The surface that the binder covers is mostly one helical stretch of the target, a phospholipid-binding protein from Pseudomonadota, together with a little of a nearby strand and loop. Hydrophobic side chains mingle there with serine, threonine and glutamine. The binder is a 65-residue miniprotein that lays two helices against this surface.

Target sequence: MKHPLLATLVLSTIALHGCSTMISNGREEPIKEDYGSRTMGGYIDDQVIETKANVNISKGSAELQHGRISITSIDGIVLLVGQVPTQAAKEEAGRIVQQVRDVKQVQNMLSVAPPATLVMQSQDTFITTQVISKLFSNKNVPSSQIKVITEAGIVYLMGRVTPQQANLAVDLIRQVGGVQQIVKVFEYI

Starting binder sequence: NPIIELRKIIRRILQLIREAKRRAGRSGSESDREEIAVLKRNLRKVQALFDEAMEEEERRRARAQ

The two are predicted to dock like this:
Amino acid sequence: MKHPLLATLVLSTIALHGCSTMISNGREEPIKEDYGSRTMGGYIDDQVIETKANVNISKGSAELQHGRISITSIDGIVLLVGQVPTQAAKEEAGRIVQQVRDVKQVQNMLSVAPPATLVMQSQDTFITTQVISKLFSNKNVPSSQIKVITEAGIVYLMGRVTPQQANLAVDLIRQVGGVQQIVKVFEYI
Amino acid sequence: NPIIELRKIIRRILQLIREAKRRAGRSGSESDREEIAVLKRNLRKVQALFDEAMEEEERRRARAQ
């Protein structure tokens, strides 16, 4: 049962622009994985994936240090959104995250662009609020199974749902103002 | 239940406001003040949706009794 870990970790990761306080600048190498160190009896722990990925990114190239990167993991499907200064930095971020143990897939949606302003980030947060409200208001949508991330007006939908449930969710959130694009990052069941 | 998620989002916007104030420092420019005002406006919009969600949750609890 990972639902409280997932929601908490995603918001903590997004909210931790002070990730530097959790990610020690004194660490010179990425955290190495040990298969036997799982705390949940062999289940994939998305919070651990996100934490290790953030630490390993913080130890990457100088170009990565100038980026703004948000990392969300749902059952080992990892979404990268944000901005980095170069295509090389985008590719480096994807490679670093792919090397984290238990990562099944990396959806690298980083932009080569300047970091989003605080105003843009707050607008994305408002869009996320509207999307969450819309999904929770419809009884036919399994909103507890859907994680919503908004970056630069693009809404990413993650989780384990049926194709029919995914289509319904997309149809509902098309109505939300400020949504420029919807990207489905579901694992279909 | 969306209430937990919406509280986390409110905390996120509050963090953005704190960061904007930190960047502005003591002698913040007009541009800095405008940025902070926009962030506060977006916080109010999110708080309004949170309040609606709270009222709906209270109505659902009343109907379940």

Every structure and every effect on binding described here comes from a computational prediction, and none has been measured.

At the start, the binder's first helix sets L6, I9, I13 and L16 along the target helix, while its E5 forms a salt bridge with target K147. The second helix contributes V38, L39, V46 and L49, among others, and its N42 hydrogen-bonds to target S122. Each candidate is made from, and compared with, the best design so far, called the reference. Mutations are always in the binder.

What happens when K8->S shortens a side chain in the first helix? The candidate ranks about level with the reference, and the mutation is not kept. Neither lysine nor serine holds a steady contact with the target, which probably explains why the charge is dispensable. Elsewhere, binder E35 loses its contact with target L118 at no evident cost.

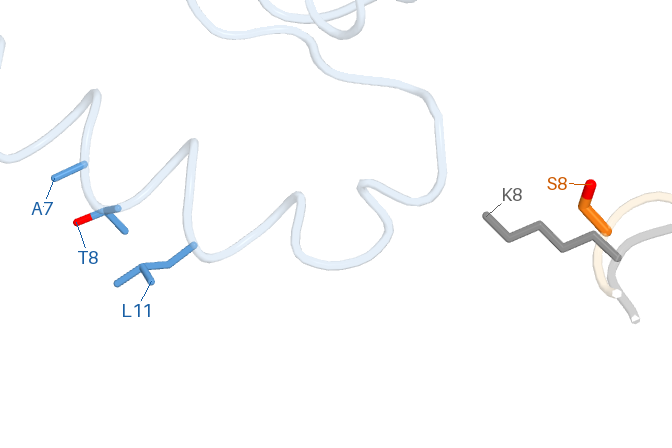
K8->S is shown with target A7, T8 and L11, with the old side chain in gray, the new one in orange and the target's residues in blue. Throughout, dashed lines are the polar contacts of just the one model drawn; the text goes by what most predictions agree on, which may be fewer bonds.

How does the design respond to L16->A, farther along the same helix? The modelled interface deteriorates sharply, so leucine stays. L16 rests against target Q121 and S122, whereas alanine only grazes target L118. The pose shifts, binder R12 loses its hydrogen bond to target Q121, and binder I13 leaves target T125. New contacts made by binder P2 and A53 do not compensate. The bulk of leucine appears to seat this part of the helix, helping its neighbours reach their partners.

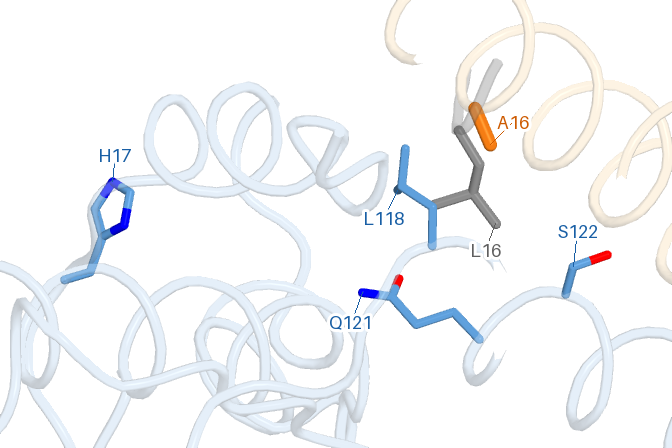
L16->A is shown with target H17, L118, Q121 and S122.

What does L49->E, which puts a charge on the second helix, do to the prediction? The ranking is essentially unchanged, and the reference stands. Leucine lies against target F126, T129 and Q130. In a shifted pose, glutamate retains only T129 from that group but adds a hydrogen bond to target S133. The polar contact may offset the lost packing, suggesting that this position accepts more than one kind of chemistry.

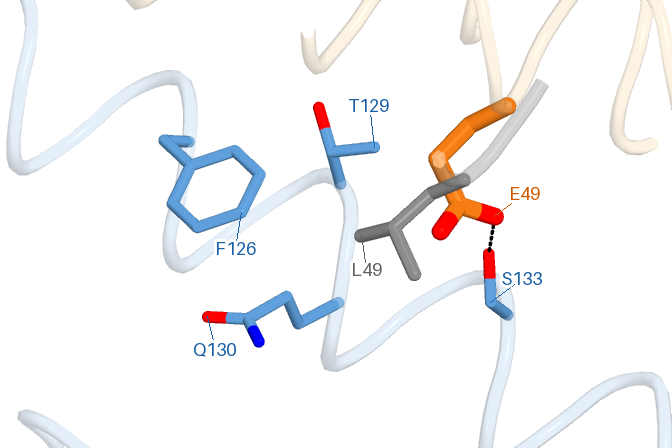
L49->E is shown with target F126, T129, Q130 and S133.

Where does a candidate with both E35->R and R60->H, in the second helix, rank? It comes out far behind in the prediction and is dropped. Glutamate at position 35 touches target L118, while arginine lies against target V119. R60 only brushes target F136, and histidine has no lasting contact. Since position 60 is so peripheral, the charge reversal at 35 is the likelier cause, although this pair cannot separate the two effects.

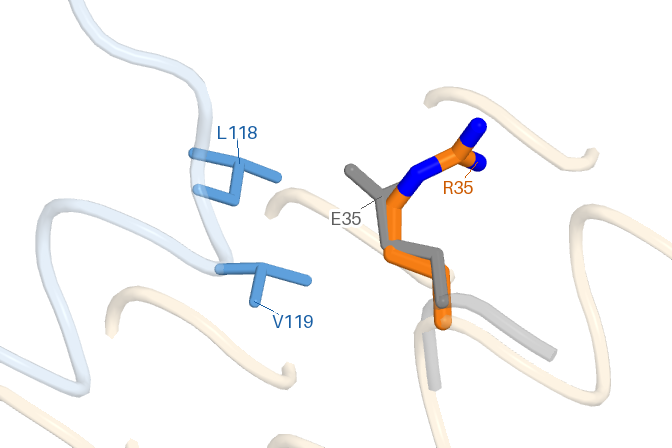
E35->R is shown with target L118 and V119.

What is the effect of E35->L on its own? The modelled interaction gets much weaker, and glutamate is retained. Leucine might seem a natural partner for target L118, which E35 touches, yet the candidate cannot be placed on the target with any confidence. There are therefore no new contacts to interpret. The result suggests that the acidic group supplies something that a hydrophobic side chain cannot replace.

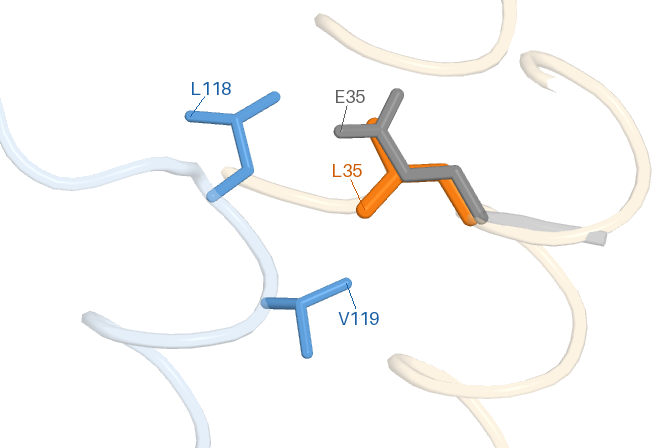
E35->L is shown with target L118 and V119, with the variant laid onto the earlier design's pose.

And how does E35->D fare at the same position? It ranks better and becomes the reference. Aspartate keeps the negative charge on a shorter side chain and touches target V119 in place of L118. The binder shifts, bringing its L39 against target S122 and its A53 against target F136. Taken with the arginine and leucine candidates, this points to a preference for an acid, with the shorter one perhaps allowing a better fit. No salt bridge appears here, so the contacts leave the role of the charge unexplained.

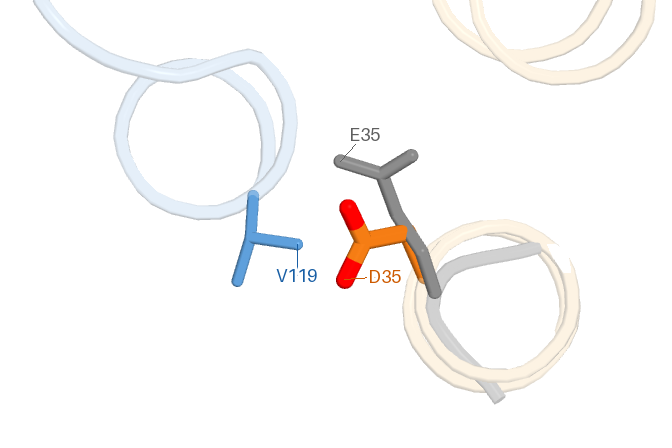
E35->D is shown with target V119, with the old binder laid onto the new pose.

With D35 in place, what follows from combining V46->I and L49->Y in the second helix? The modelled interface improves, and both mutations are carried forward. Isoleucine keeps valine's contacts with target F126 and T129 and extends to T125. Tyrosine covers target F126, T129 and Q130, as leucine does, and also reaches S133.

The pose shifts as well: binder E5 now meets target I132, while binder I13 and A53 leave target T125 and F136, respectively. The larger side chains plausibly cover the target helix more fully, where a phenyl ring and threonine methyl groups offer nonpolar surface. Because the mutations arrive together, neither can take the credit alone.

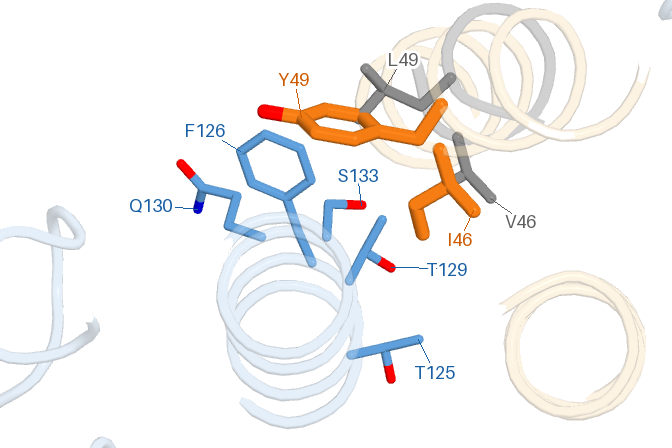
V46->I and L49->Y are shown with target T125, F126, T129, Q130 and S133, with the old binder laid onto the new pose.

How does R23->I in the first helix, paired with I46->H in the second, compare with this reference? It ranks far lower, and neither mutation survives. R23 leans on target L118, which isoleucine hardly reaches. Histidine at 46 stays against target F126 and T129 and even hydrogen-bonds to T129, but it gives up T125. In the shifted pose, binder N42 gains hydrogen bonds, while binder V38 and L39 leave target V119 and binder Y49 leaves target S133. The added hydrogen bonds seem not to repay the lost packing, though either mutation could be responsible.

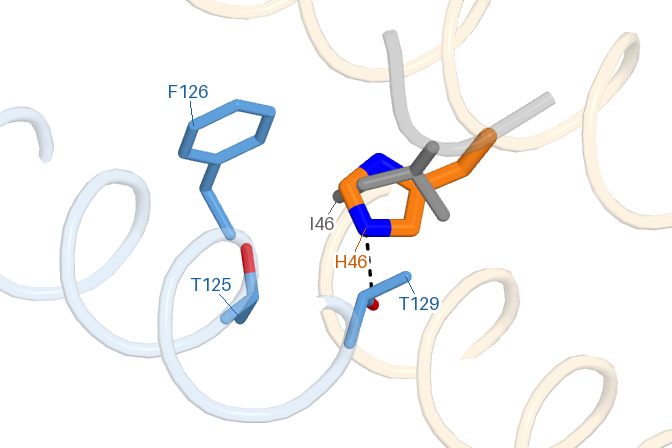
I46->H is shown with target T125, F126 and T129.

What comes of K45->L, in the middle of the second helix? The modelled interaction is about as strong as before, so lysine remains. Both side chains lie against target F126. The hydrocarbon portion of lysine can pack on an aromatic ring much as leucine does, which may be why removing the charge makes so little difference.

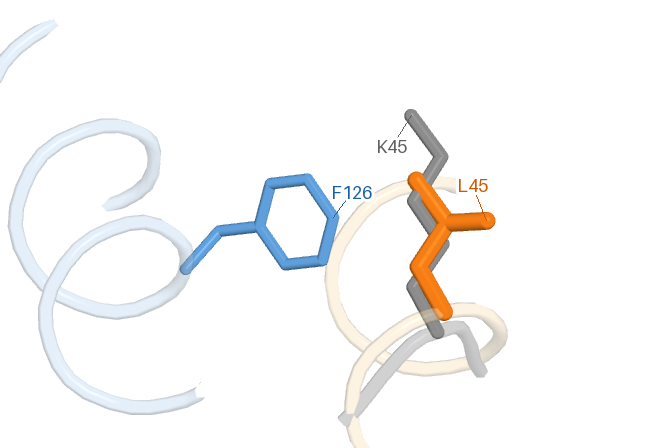
K45->L is shown with target F126.

What does the prediction make of R23->P together with I46->K? The candidate falls far behind and is set aside. In the reference, R23 touches target L118 and I46 sits on target T125, F126 and T129, but the variant yields no reliable arrangement of the complex. Proline tends to disrupt a helix, and lysine would bring a charge into a closely packed, uncharged patch. Both are plausible causes, and their shares are unknown.

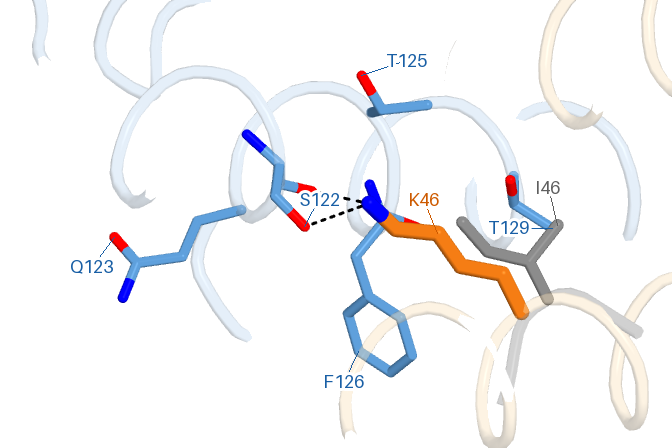
I46->K is shown with target S122, Q123, T125, F126 and T129.

How do R7->K in the first helix and L39->M in the second affect the ranking? It holds roughly steady, and the reference is unchanged. Position 7 has no consistent target partner with either basic residue. Methionine at 39 meets target L118, V119 and S122, just as leucine does, so a flexible hydrophobic side chain of similar size appears to serve. Nearby, binder I13 gains a contact with target S122, and binder V38 loses its contact with target V119.

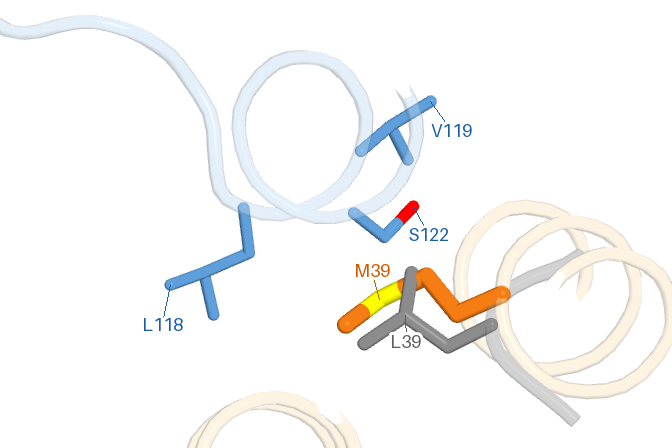
L39->M is shown with target L118, V119 and S122.

What happens when I4->R, near the start of the first helix, accompanies I46->M? The candidate comes out about even in the prediction and is not adopted. Neither residue at position 4 engages the target steadily, and methionine preserves isoleucine's contacts with target T125, F126 and T129. Binder P2 and I3 pick up contacts, while binder E5 loses target I132. This fits a preference for nonpolar side chains at 46, with the caveat that the histidine and lysine candidates also alter R23.

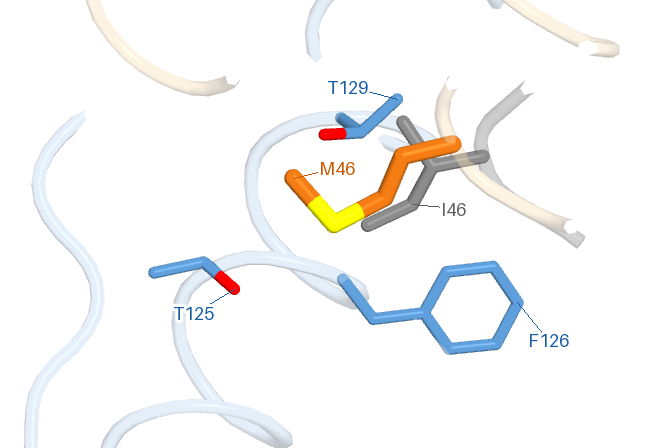
I46->M is shown with target T125, F126 and T129.

How does L6->V, an exchange of one hydrophobic residue for another in the first helix, turn out? The candidate ranks worse, and leucine is kept. L6 reaches target T129, but the shorter valine makes no steady contact. The pose shifts, and a new contact between binder I13 and target S122 does not make up the difference. Hydrophobic character alone seems insufficient here without the length to reach the target.

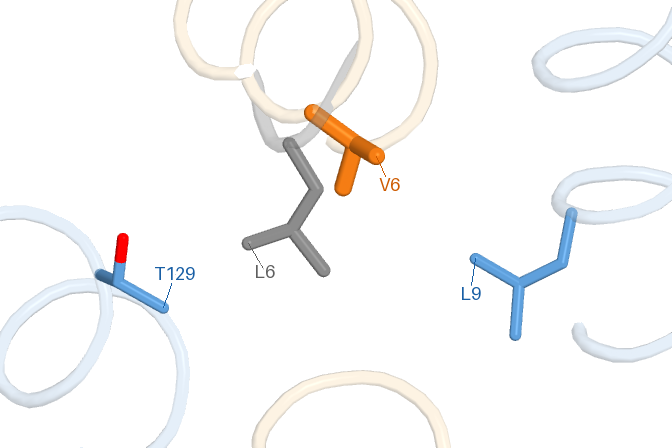
L6->V is shown with target L9 and T129.

What about L6->N, a polar residue at that position? The modelled interaction gets weaker, so the reference again stays. Asparagine also loses the contact with target T129, and the binder shifts, with its I9 now touching T129 and its I13 touching target S122. Asparagine branches at the same point as leucine but ends in an amide. Together with the valine result, this suggests that position 6 needs both reach and a nonpolar tip.

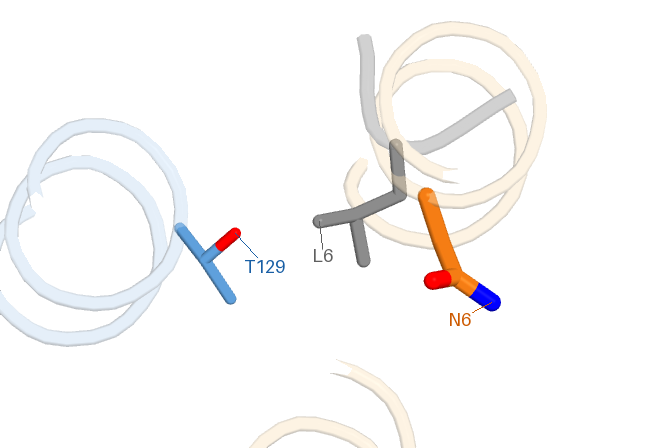
L6->N is shown with target T129.

What does D51->I do in the second helix? It leaves the modelled interface much as it is, and it is not carried forward. Neither aspartate nor isoleucine keeps in touch with the target, so the added hydrophobic surface presumably has nothing to cover.

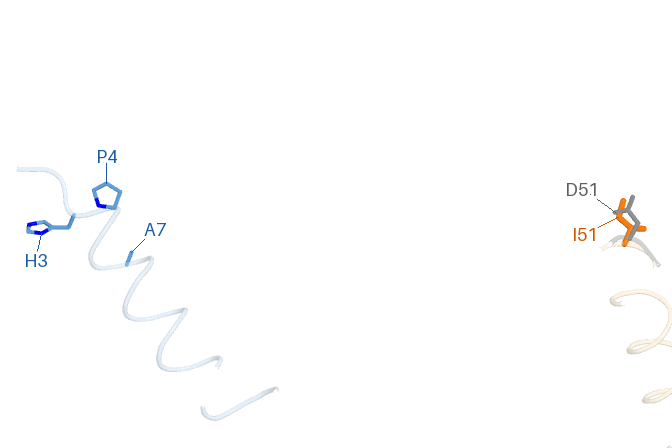
D51->I is shown with target H3, P4 and A7.

The best design overall is the candidate that adds V46->I and L49->Y to E35->D. It ranks far higher than the starting binder, and its interface is predicted with confidence.

Final binder sequence: NPIIELRKIIRRILQLIREAKRRAGRSGSESDREDIAVLKRNLRKIQAYFDEAMEEEERRRARAQ

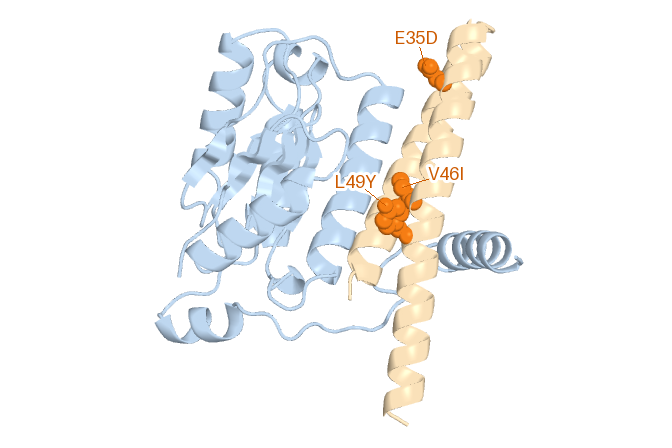
The whole final complex is shown with the target in pale blue, the binder in pale orange and the side chains that differ from the start as orange spheres.

Against this target, the predictions favor a binder whose two helices pack along the target helix from L118 to F136. On the first helix, they favor leucine at position 6, reaching target T129, and at position 16, against target Q121 and S122. On the second, they favor an acid at 35, preferably aspartate, and accept leucine or methionine at 39 beside target L118, V119 and S122. Isoleucine at 46 paired with tyrosine at 49 covers the target around F126 and T129, and methionine appears to be an acceptable alternative at 46. The final model also retains polar links from binder E5, R12 and N42 to target K147, Q121 and S122, respectively, although no mutation tests them directly.

The predictions argue against shrinking L6 or L16, making position 6 polar, or giving up the acid at 35. They also caution against histidine or lysine at 46 and against replacing R23, changes that are only seen in combination. Mutations at positions without a steady target partner, such as 4, 7 and 51, offer little predicted gain.